# Recognition of SdhE by an antibody Fv

A lysine at the junction of a loop and a helix marked the site on the target, the alphaproteobacterial FAD assembly factor SdhE. In the starting antibody Fv, the heavy chain met this lysine in two ways, with an isoleucine against its side and an aspartate paired with its charge.

Target sequence: MADSETHEDCPGRDVRLRRLKFRSWHRGIKEMDLILGHFADSALESLTDSELDQYEALIEVEDTVLYNWVTGRENVAPEHDTGLLTRIRTFNHMKGPLWQQ

Starting Fv: VH: QVQLVQSGAEVKKPGASVKVSCKASGYDFTFHITNWMRQAPGQGLEWMGWIFAGLGAATYADKFQGRVTFTLDTSISTAYMELSRLRSDDTAVYYCARDDQDQGIYAFAYWGQGTLVTVSS VL: DVVMTQSPLSLPVTLGQPASISCRSSQSLDEFGEPARLHWYLQKPGQSPQLLIYLVSNRLSGVPDRFSGSGSGTDFTLKISRVEAEDVGVYYCMQNDRGLSTFGQGTKLEIK

Folding the sequences together gives this model.
């Protein structure tokens, strides 16, 4: 079941998560590496299968478009205007001494 | 043309702070990450971290956490690196460099000329 | 954190002969068909580092074709087909995956 949440080490889900984390860190612009990569490392394993479907669709969007949505420079397309995108927009994407506790 | 020009050499005593500037020209400073590196005499390059004007945020290498601060003044396209509580082993040439991932290069094609900081009593 | 290990650390070479520098990462730098974010710099005496090769094998514009890069996974190589006097300096590999950058220790190339 693609939408079930589980803590078990499912081979299909494990590969899916590893691929999504990799894709999140390997973007066309550094800004998107940082925004999506840090989000993925923190949150991706806790997402439901439905949320993972949304994430997979979202990261296929062109990077300058995603950047403009996440930073609020442009309105989000209706099909991607989800609670997941809201979490990405509000997540602390910059990890470092200035952003740690 | 892209250029990074750093401030001049500094001589400091242990326990002081130093602030090195890196003035960018020939590109929109607000759309690029600026990286900082250092190189002690006779030693290799060390990455210290980066700052991004567009997100207003910085990341520091673990070795420098708590002693280094990156800031910027976007009105004059200038990045700053401040290192506090200086020790003699902080004597090094400090470099800024532009991150060129958005140019498809993913590396640092443009470097400042370097700033020698000498820490001695 | 990714550790980059270069060998040799000192490389004396006769003019006109080939040179080869190895760079090894503590973990794989590529997956899923994407090139590793692995780059090579040359620091000539008294100068700032200059980018030679980006993404394993791409020469930056203006870099002579006697320089070539290769490798995958954890093992990467910079080759100079015929060393010239202007190639003297310290060569660094660098990886910059996942928002962090790590340099190798450097390889000092000298003419013997």
């Amino acid at each position: 079941m693609a939408d079930s949440e589980t803590h078990e080490d499912c081979p299909g889900r494990d590969v899916r998560l590893r691929r999504l984390k990799f894709r999140s860190w390997h973007r066309g612009i550094k800004e998107m590496d940082l925004i999506l990569g840090h989000f993925a490392d923190s949150a991706l394993e806790s997402l439901t299968d439905s949320e993972l479907d949304q994430y997979e669709a979202l990261i296929e969007v062109e990077d300058t478009v995603l950047y403009n949505w996440v930073t609020g420079r442009e309105n989000v397309a209706p099909e991607h205007d989800t609670g997941l995108l809201t979490r990405i927009r509000t997540f602390n994407h910059m990890k470092g001494p200035l952003w740690q506790q | 043309q892209v250029q990074l020009v750093q401030s001049g050499a500094e001589v400091k005593k242990p326990g002081a702070s130093v602030k090195v500037s890196c003035k960018a020209s020939g590109y929109d400073f607000t759309f690029h990450i600026t990286n900082w590196m250092r190189q002690a005499p006779g030693q290799g390059l060390e990455w210290m971290g980066w700052i991004f004007a567009g997100l207003g945020a910085a990341t520091y290498a673990d070795k420098f956490q708590g002693r280094v601060t990156f800031t910027l003044d976007t009105s004059i396209s200038t990045a700053y690196m401040e290192l506090s509580r200086l020790r003699s082993d902080d004597t090094a040439v400090y470099y800024c460099a532009r991150d060129d991932q958005d140019q498809g290069i993913y590396a640092f094609a443009y470097w400042g000329q370097g700033t020698l900081v000498t820490v001695s009593s | 954190d990714v550790v980059m290990t270069q060998s040799p650390l000192s490389l004396p070479v006769t003019l006109g002969q080939p040179a080869s520098i190895s760079c090894r990462s503590s973990q794989s730098l590529d997956e899923f068909g994407e090139p590793a974010r692995l780059h090579w710099y040359l620091q000539k005496p008294g100068q700032s580092p200059q980018l030679l090769i980006y993404l394993v094998s791409n020469r930056l514009s203006g870099v002579p074709d006697r320089f070539s890069g290769s490798g995958s996974g954890t093992d990467f190589t910079l080759k100079i087909s015929r060393v010239e006097a202007e190639d003297v300096g310290v060569y660094y590999c660098m990886q910059n995956d996942r928002g962090l950058s790590t340099f190798g220790q450097g390889t000092k190339l000298e003419i013997k």

All structures here were predicted, and every binding outcome was computed from them rather than measured. Numbering runs sequentially along each chain and follows no antibody scheme. Each design was built on, and compared with, the best one so far, called the template.

## Around target Lys30 and Glu31

Heavy-chain p.Ile33Asn replaced the CDR-H1 isoleucine that rested on that lysine, target Lys30. Predicted affinity following the substitution turned out lower. No reliable pose emerged, but a polar amide was probably a poor partner for the lysine's hydrocarbon stem.

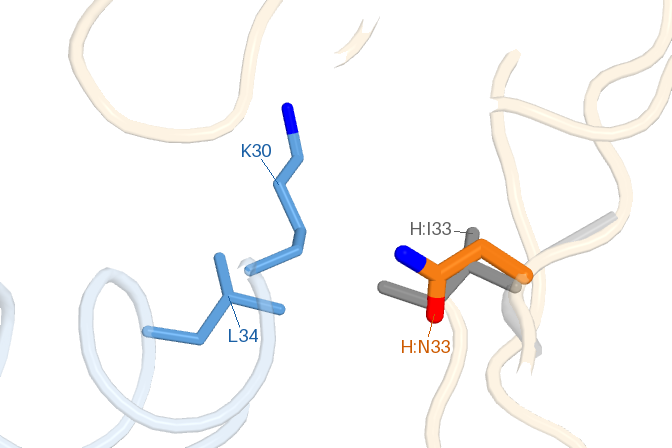
Heavy-chain p.Ile33Asn is laid onto the template's pose, with the old side chain gray, the new one orange, and target Lys30 and Leu34 blue. The close-ups each come from a single predicted structure, whose polar contacts are dashed; only those that persist from model to model count as bonds in the text.

Heavy-chain p.Phe31Tyr + light-chain p.Arg37Gly changed a phenylalanine that grazed target Glu31 and an arginine that touched target His26, paired with Asp33 and hydrogen-bonded to the Trp25 and Arg27 backbone. The pair left the modelled hold about as it was, and the template stayed. In a shifted pose, the glycine made no lasting contact, while the tyrosine engaged target Tyr67, Thr71 and Arg73. Gains may have offset losses.

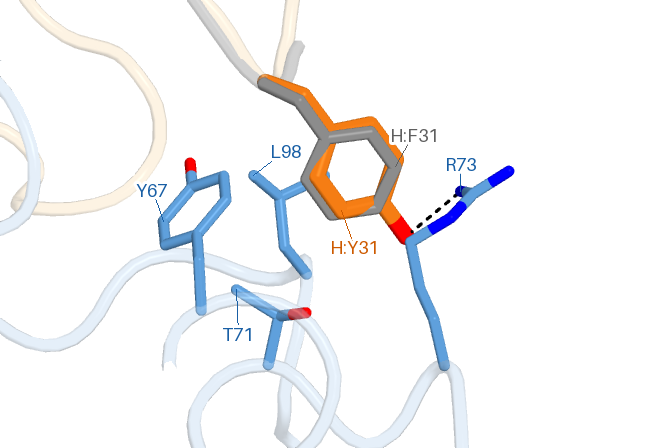
Heavy-chain p.Phe31Tyr appears near target Tyr67, Thr71 and Arg73, with the template laid onto the new pose.

Heavy-chain p.Ile33Val + p.Gln101Pro altered two neighbours of target Lys30; the glutamine also touched target Ile29 and hydrogen-bonded to its backbone. For predicted binding, the combination was harmful. The pose was uncertain, and either valine's shorter reach or proline's rigidity and missing side-chain amide could have been responsible.

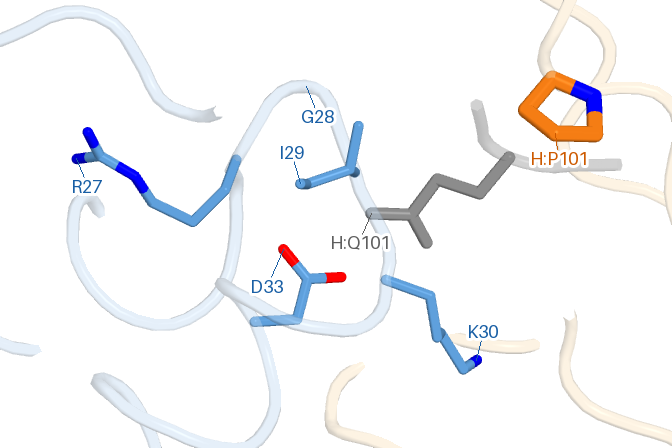
Heavy-chain p.Gln101Pro is laid onto the template's pose near target Ile29 and Lys30.

Heavy-chain p.Tyr106Thr exchanged a CDR-H3 tyrosine that hydrogen-bonded to the backbone of target Arg27. The predicted call was enhanced binding, and this design became the template. Threonine found no steady partner, and the salt bridge from heavy-chain Asp99 to target Lys30 disappeared, so the contacts did not explain the gain.

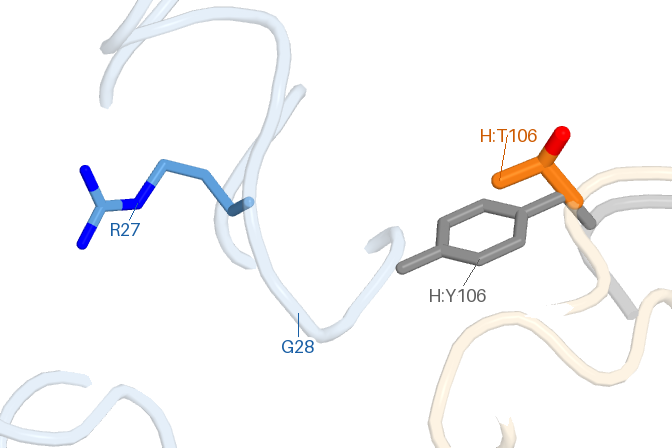
Heavy-chain p.Tyr106Thr is shown beside target Arg27 and Gly28.

Heavy-chain p.Phe52Asn replaced a CDR-H2 ring lying against target Glu31 and Tyr67. The variant was predicted to be a far worse binder than the template. It could not be placed with confidence; presumably a small amide could not supply the ring's broad packing surface.

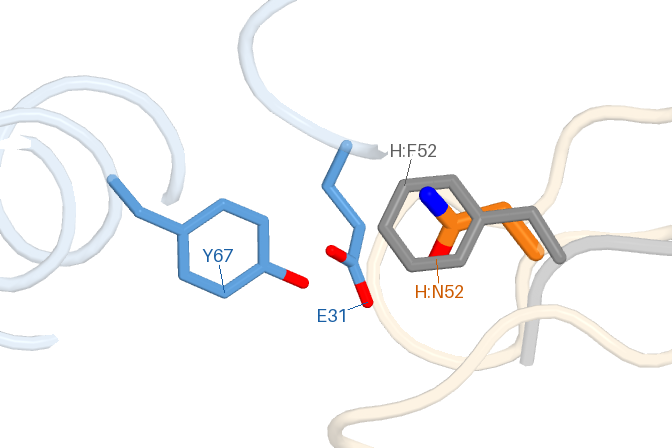
Heavy-chain p.Phe52Asn is shown with target Glu31 and Tyr67.

Heavy-chain p.Asp102Asn neutralized a CDR-H3 residue that only brushed target Gly28 and Ile29. Computed affinity turned out lower. Asparagine kept those faint contacts, but the pose moved: heavy-chain Asp99 regained its salt bridge, while heavy-chain Phe52 left target Tyr67. The charge may have mattered indirectly, by positioning the Fv.

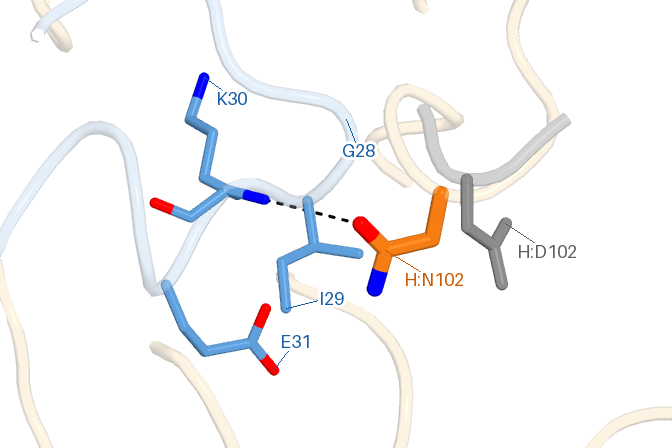
Heavy-chain p.Asp102Asn appears beside target Gly28 through Glu31.

## The flanks at target Trp25, Phe22 and Tyr67

Light-chain p.Arg98Leu changed the CDR-L3 residue resting on target Trp25. It left the expected hold much as it was and was not retained. Leucine lay against the same ring, suggesting that this contact needed hydrocarbon surface more than charge.

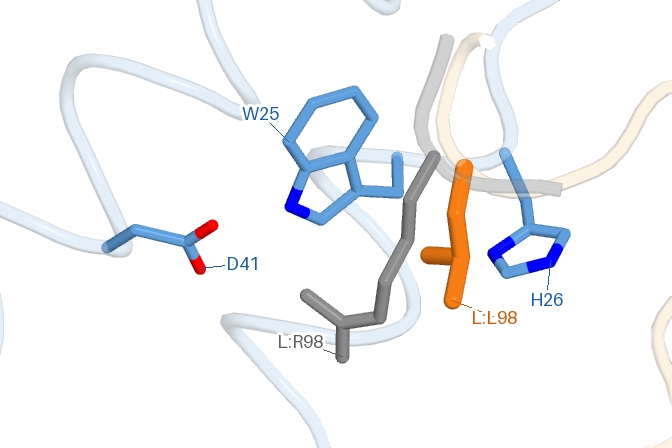
Light-chain p.Arg98Leu is shown with target Trp25, His26 and Asp41.

Heavy-chain p.Phe31Val + light-chain p.Glu34Phe replaced residues that in this template touched target Tyr67 and Phe22, respectively. For modelled binding, the pair was very harmful. With no dependable pose, the removal of one ring could not be separated from possible crowding by the other.

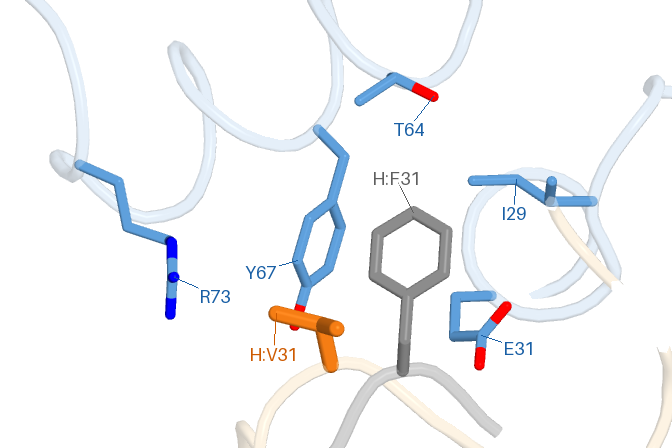
Heavy-chain p.Phe31Val appears near target Glu31, Tyr67 and Arg73.

Light-chain p.Glu31Trp exchanged a CDR-L1 glutamate that formed a salt bridge with target Arg18 and leaned on Phe22. The prediction was sharply reduced binding. No trustworthy pose resulted, but a bulky, neutral indole probably suited this arginine-rich helix less than a carboxylate did.

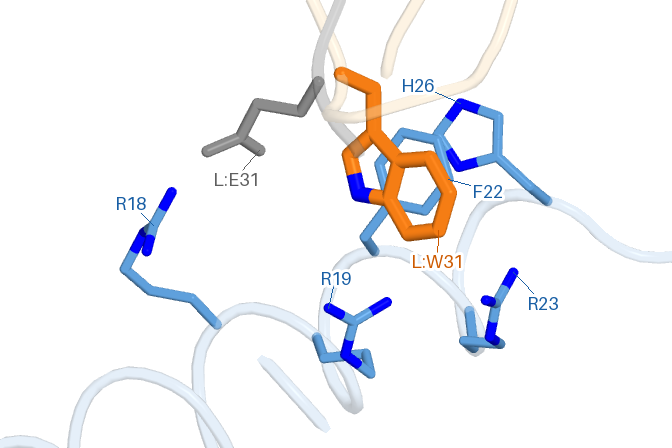
Light-chain p.Glu31Trp is laid onto the template's pose near target Arg18, Arg19 and Phe22.

## The heavy-chain loops and neighbouring CDR-L3

Heavy-chain p.Phe29Ile altered a CDR-H1 residue with no persistent target contact. The variant was predicted to be a far better binder and became the template. Isoleucine made no steady contact either, yet heavy-chain Phe52, Asp99 and Thr106 gained packing against target Leu34, Lys30 and Ile29, respectively. A change within the Fv may have reseated its binding loops.

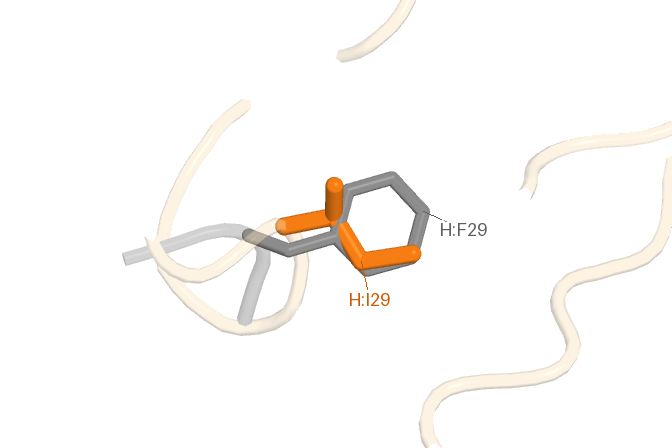
Heavy-chain p.Phe29Ile is shown with the template laid onto the new pose and no target residue near enough to draw.

Heavy-chain p.Gly54Val + light-chain p.Arg98Tyr replaced a glycine that scarcely reached target Trp99 and the arginine on target Trp25. The pair left the predicted hold tighter, and both were carried forward. Valine nestled against target Ile35, Thr71 and Trp99, while tyrosine covered target Trp25 and His26. Added packing was the likely cause, though neither substitution was tested alone.

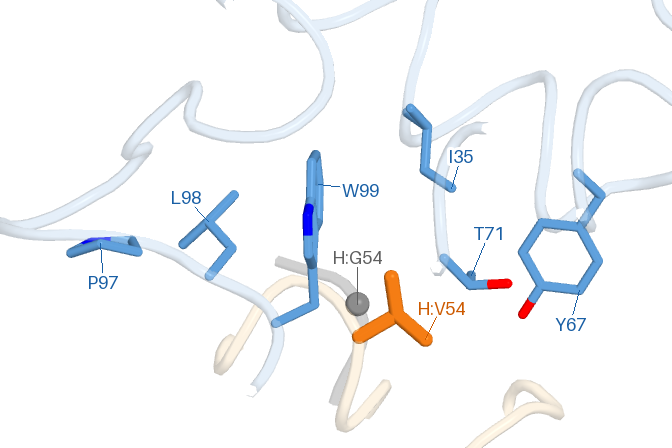
Heavy-chain p.Gly54Val is shown among target Ile35, Thr71 and Trp99.

Heavy-chain p.Ile33Asn aside, CDR-H1 also bordered the target through a histidine that skimmed target Glu31 and Tyr67, and heavy-chain p.His32Val replaced it. For computed binding, this was inconsequential, and histidine stayed. Valine's contacts were equally faint, consistent with a peripheral position.

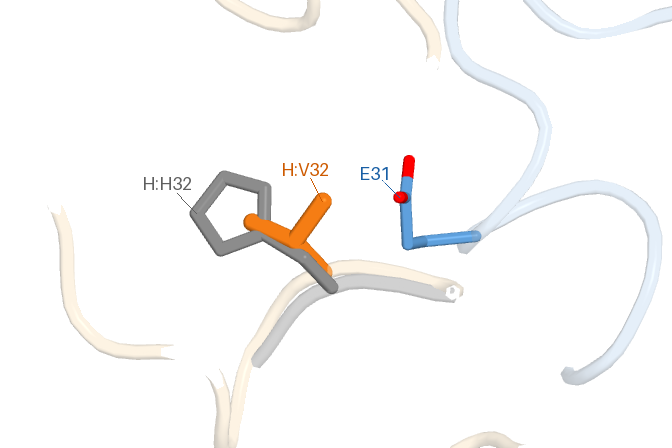
Heavy-chain p.His32Val appears beside target Glu31.

Heavy-chain p.Phe31Tyr, this time alone, modified a residue that now lay against target Tyr67, Thr71 and Arg73, with a backbone hydrogen bond to Tyr67. The predicted call was essentially no effect, and the template was kept. Tyrosine reproduced those contacts, so its hydroxyl apparently added little.

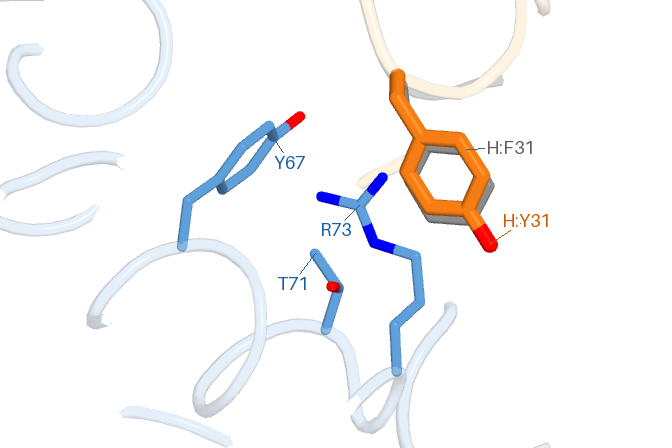
Heavy-chain p.Phe31Tyr is shown with target Tyr67, Thr71 and Arg73.

Heavy-chain p.Thr106Ala shortened a side chain now touching target Ile29 and Lys30. The variant was modelled as about as good a binder as the template and was not adopted. Alanine kept only the Lys30 contact, and light-chain Glu31 lost its salt bridge to target Arg18. A small residue seemed sufficient here, and that bridge seemed dispensable in this setting.

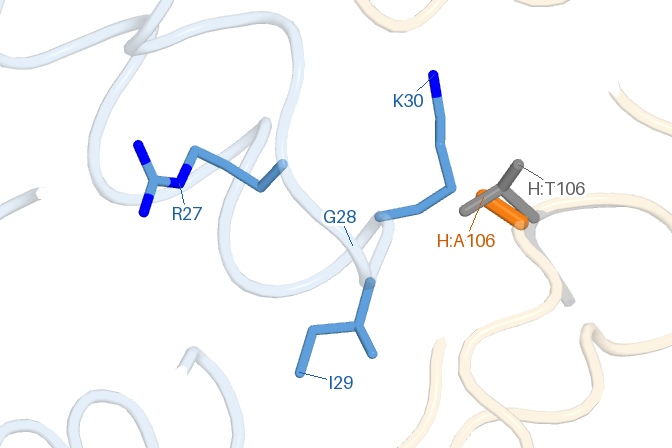
Heavy-chain p.Thr106Ala appears beside target Arg27 through Lys30.

Heavy-chain p.Leu55Gln replaced a CDR-H2 leucine lying on target Leu34 and Ile35. Predicted affinity turned out about unchanged, and leucine stayed. Glutamine lost target Ile35 but still touched Leu34, hydrogen-bonding to its backbone and to target His38 and Asn92. Polar contacts plausibly compensated for lost packing.

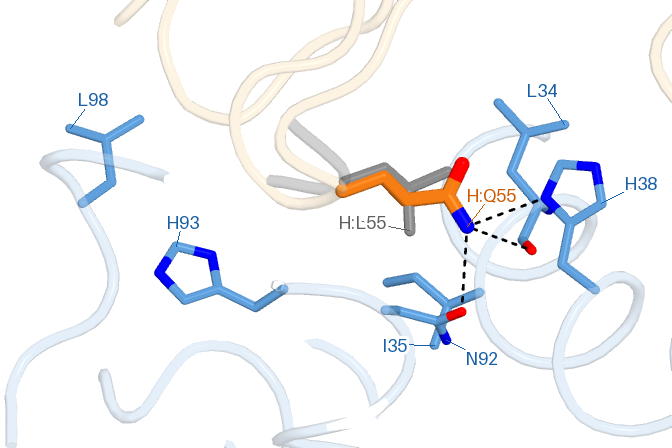
Heavy-chain p.Leu55Gln is shown with target Leu34, Ile35, His38 and Asn92.

Heavy-chain p.His32Tyr + p.Val54Phe enlarged the histidine grazing target Glu31 and Tyr67 and the valine against target Ile35, Thr71 and Trp99. The pair left the computed hold looser. Tyrosine remained marginal, while phenylalanine traded target Trp99 for Val70 and His93. The ring may have been too large for valine's niche, although the tyrosine could also have contributed.

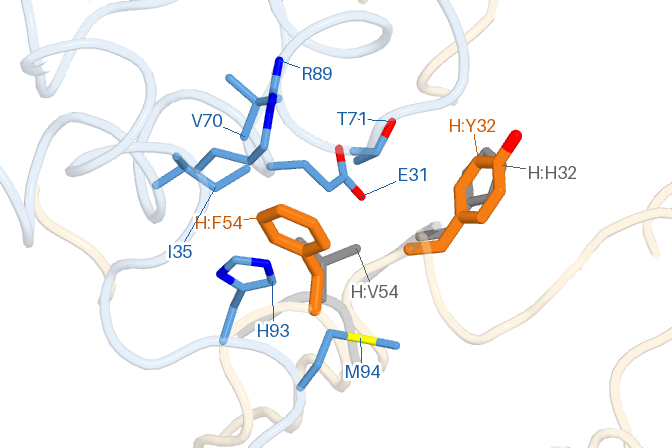
Heavy-chain p.His32Tyr + p.Val54Phe appears with target Glu31, Ile35, Val70, Thr71 and His93.

Light-chain p.Asn96Gln + p.Gly99Trp changed an asparagine sharing a backbone hydrogen bond with target Lys30 and a glycine lightly touching target Trp25, Lys30 and Leu34. For predicted binding, the combination was severely harmful. Glutamine had no stable contact, tryptophan met target Trp25, and light-chain Asp97 lost its hydrogen bond to target His26. Heavy-chain Asp99 also neared the like charge of target Glu31, suggesting that added bulk in CDR-L3 disturbed both chains' fit.

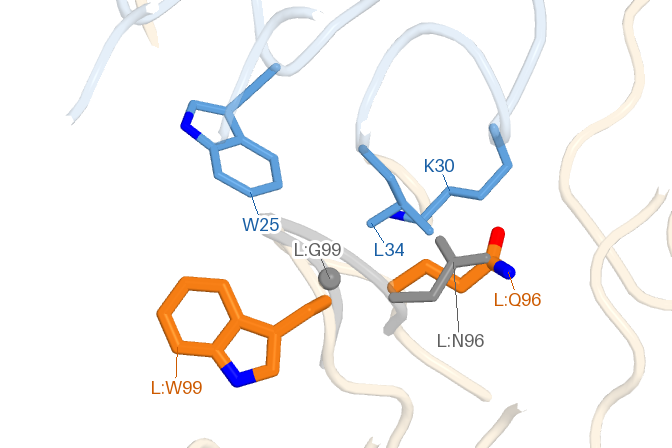
Light-chain p.Asn96Gln + p.Gly99Trp is shown with target Trp25, Lys30 and Leu34.

Heavy-chain p.His32Asp + p.Phe52Met replaced the same peripheral histidine and the ring now spanning target Glu31, Leu34, Ile35 and Tyr67. The predicted call was greatly reduced binding. Aspartate put a negative charge near target Glu31, methionine missed target Leu34 and Ile35, and neighbouring CDR-H2 residues also lost packing. Repulsion and the missing ring may both have counted.

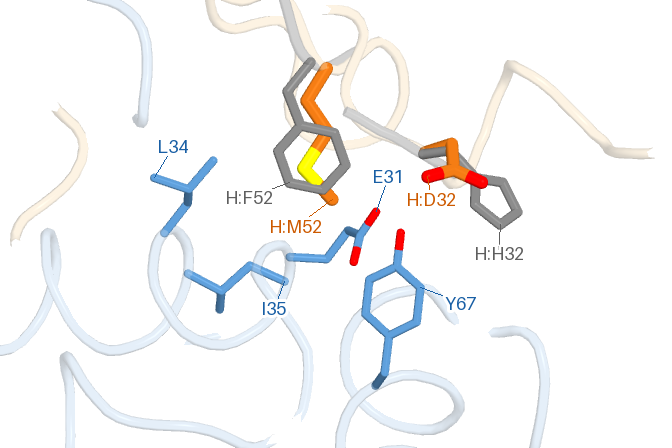
Heavy-chain p.His32Asp + p.Phe52Met appears with target Glu31, Leu34, Ile35 and Tyr67.

## The whole interface

The best design carried heavy-chain p.Phe29Ile + p.Gly54Val + p.Tyr106Thr and light-chain p.Arg98Tyr. It was predicted to bind far better than the starting Fv, with a confidently modelled interface.

Final Fv: VH: QVQLVQSGAEVKKPGASVKVSCKASGYDITFHITNWMRQAPGQGLEWMGWIFAVLGAATYADKFQGRVTFTLDTSISTAYMELSRLRSDDTAVYYCARDDQDQGITAFAYWGQGTLVTVSS VL: DVVMTQSPLSLPVTLGQPASISCRSSQSLDEFGEPARLHWYLQKPGQSPQLLIYLVSNRLSGVPDRFSGSGSGTDFTLKISRVEAEDVGVYYCMQNDYGLSTFGQGTKLEIK

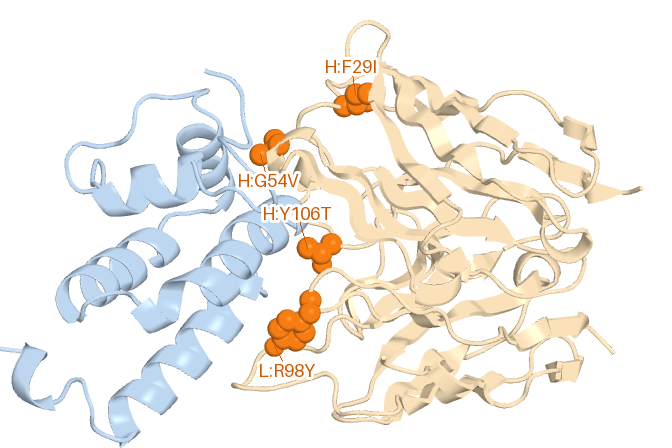
The final complex shows the target pale blue, the Fv pale orange, and the substituted side chains as orange spheres.

On the heavy chain, the predictions favored nonpolar cover for target Lys30, Glu31, Leu34, Ile35 and Tyr67: phenylalanine at 52, isoleucine at 33, and phenylalanine or tyrosine at 31. They also favored isoleucine at 29, away from the target, a small residue at 106 and, on paired evidence only, valine at 54. Position 55 accepted leucine or glutamine, while Gln101 and Asp102 were best left in place.

On the light chain, they favored glutamate over tryptophan at 31, facing target Arg18 and Phe22, and a side chain at 98 able to lie against target Trp25. The changes to avoid were asparagine at heavy-chain 33, 52 or 102 and, less certainly because they came in pairs, an acid at heavy-chain 32, a ring at heavy-chain 54 or light-chain 34, and extra bulk at light-chain 96 and 99.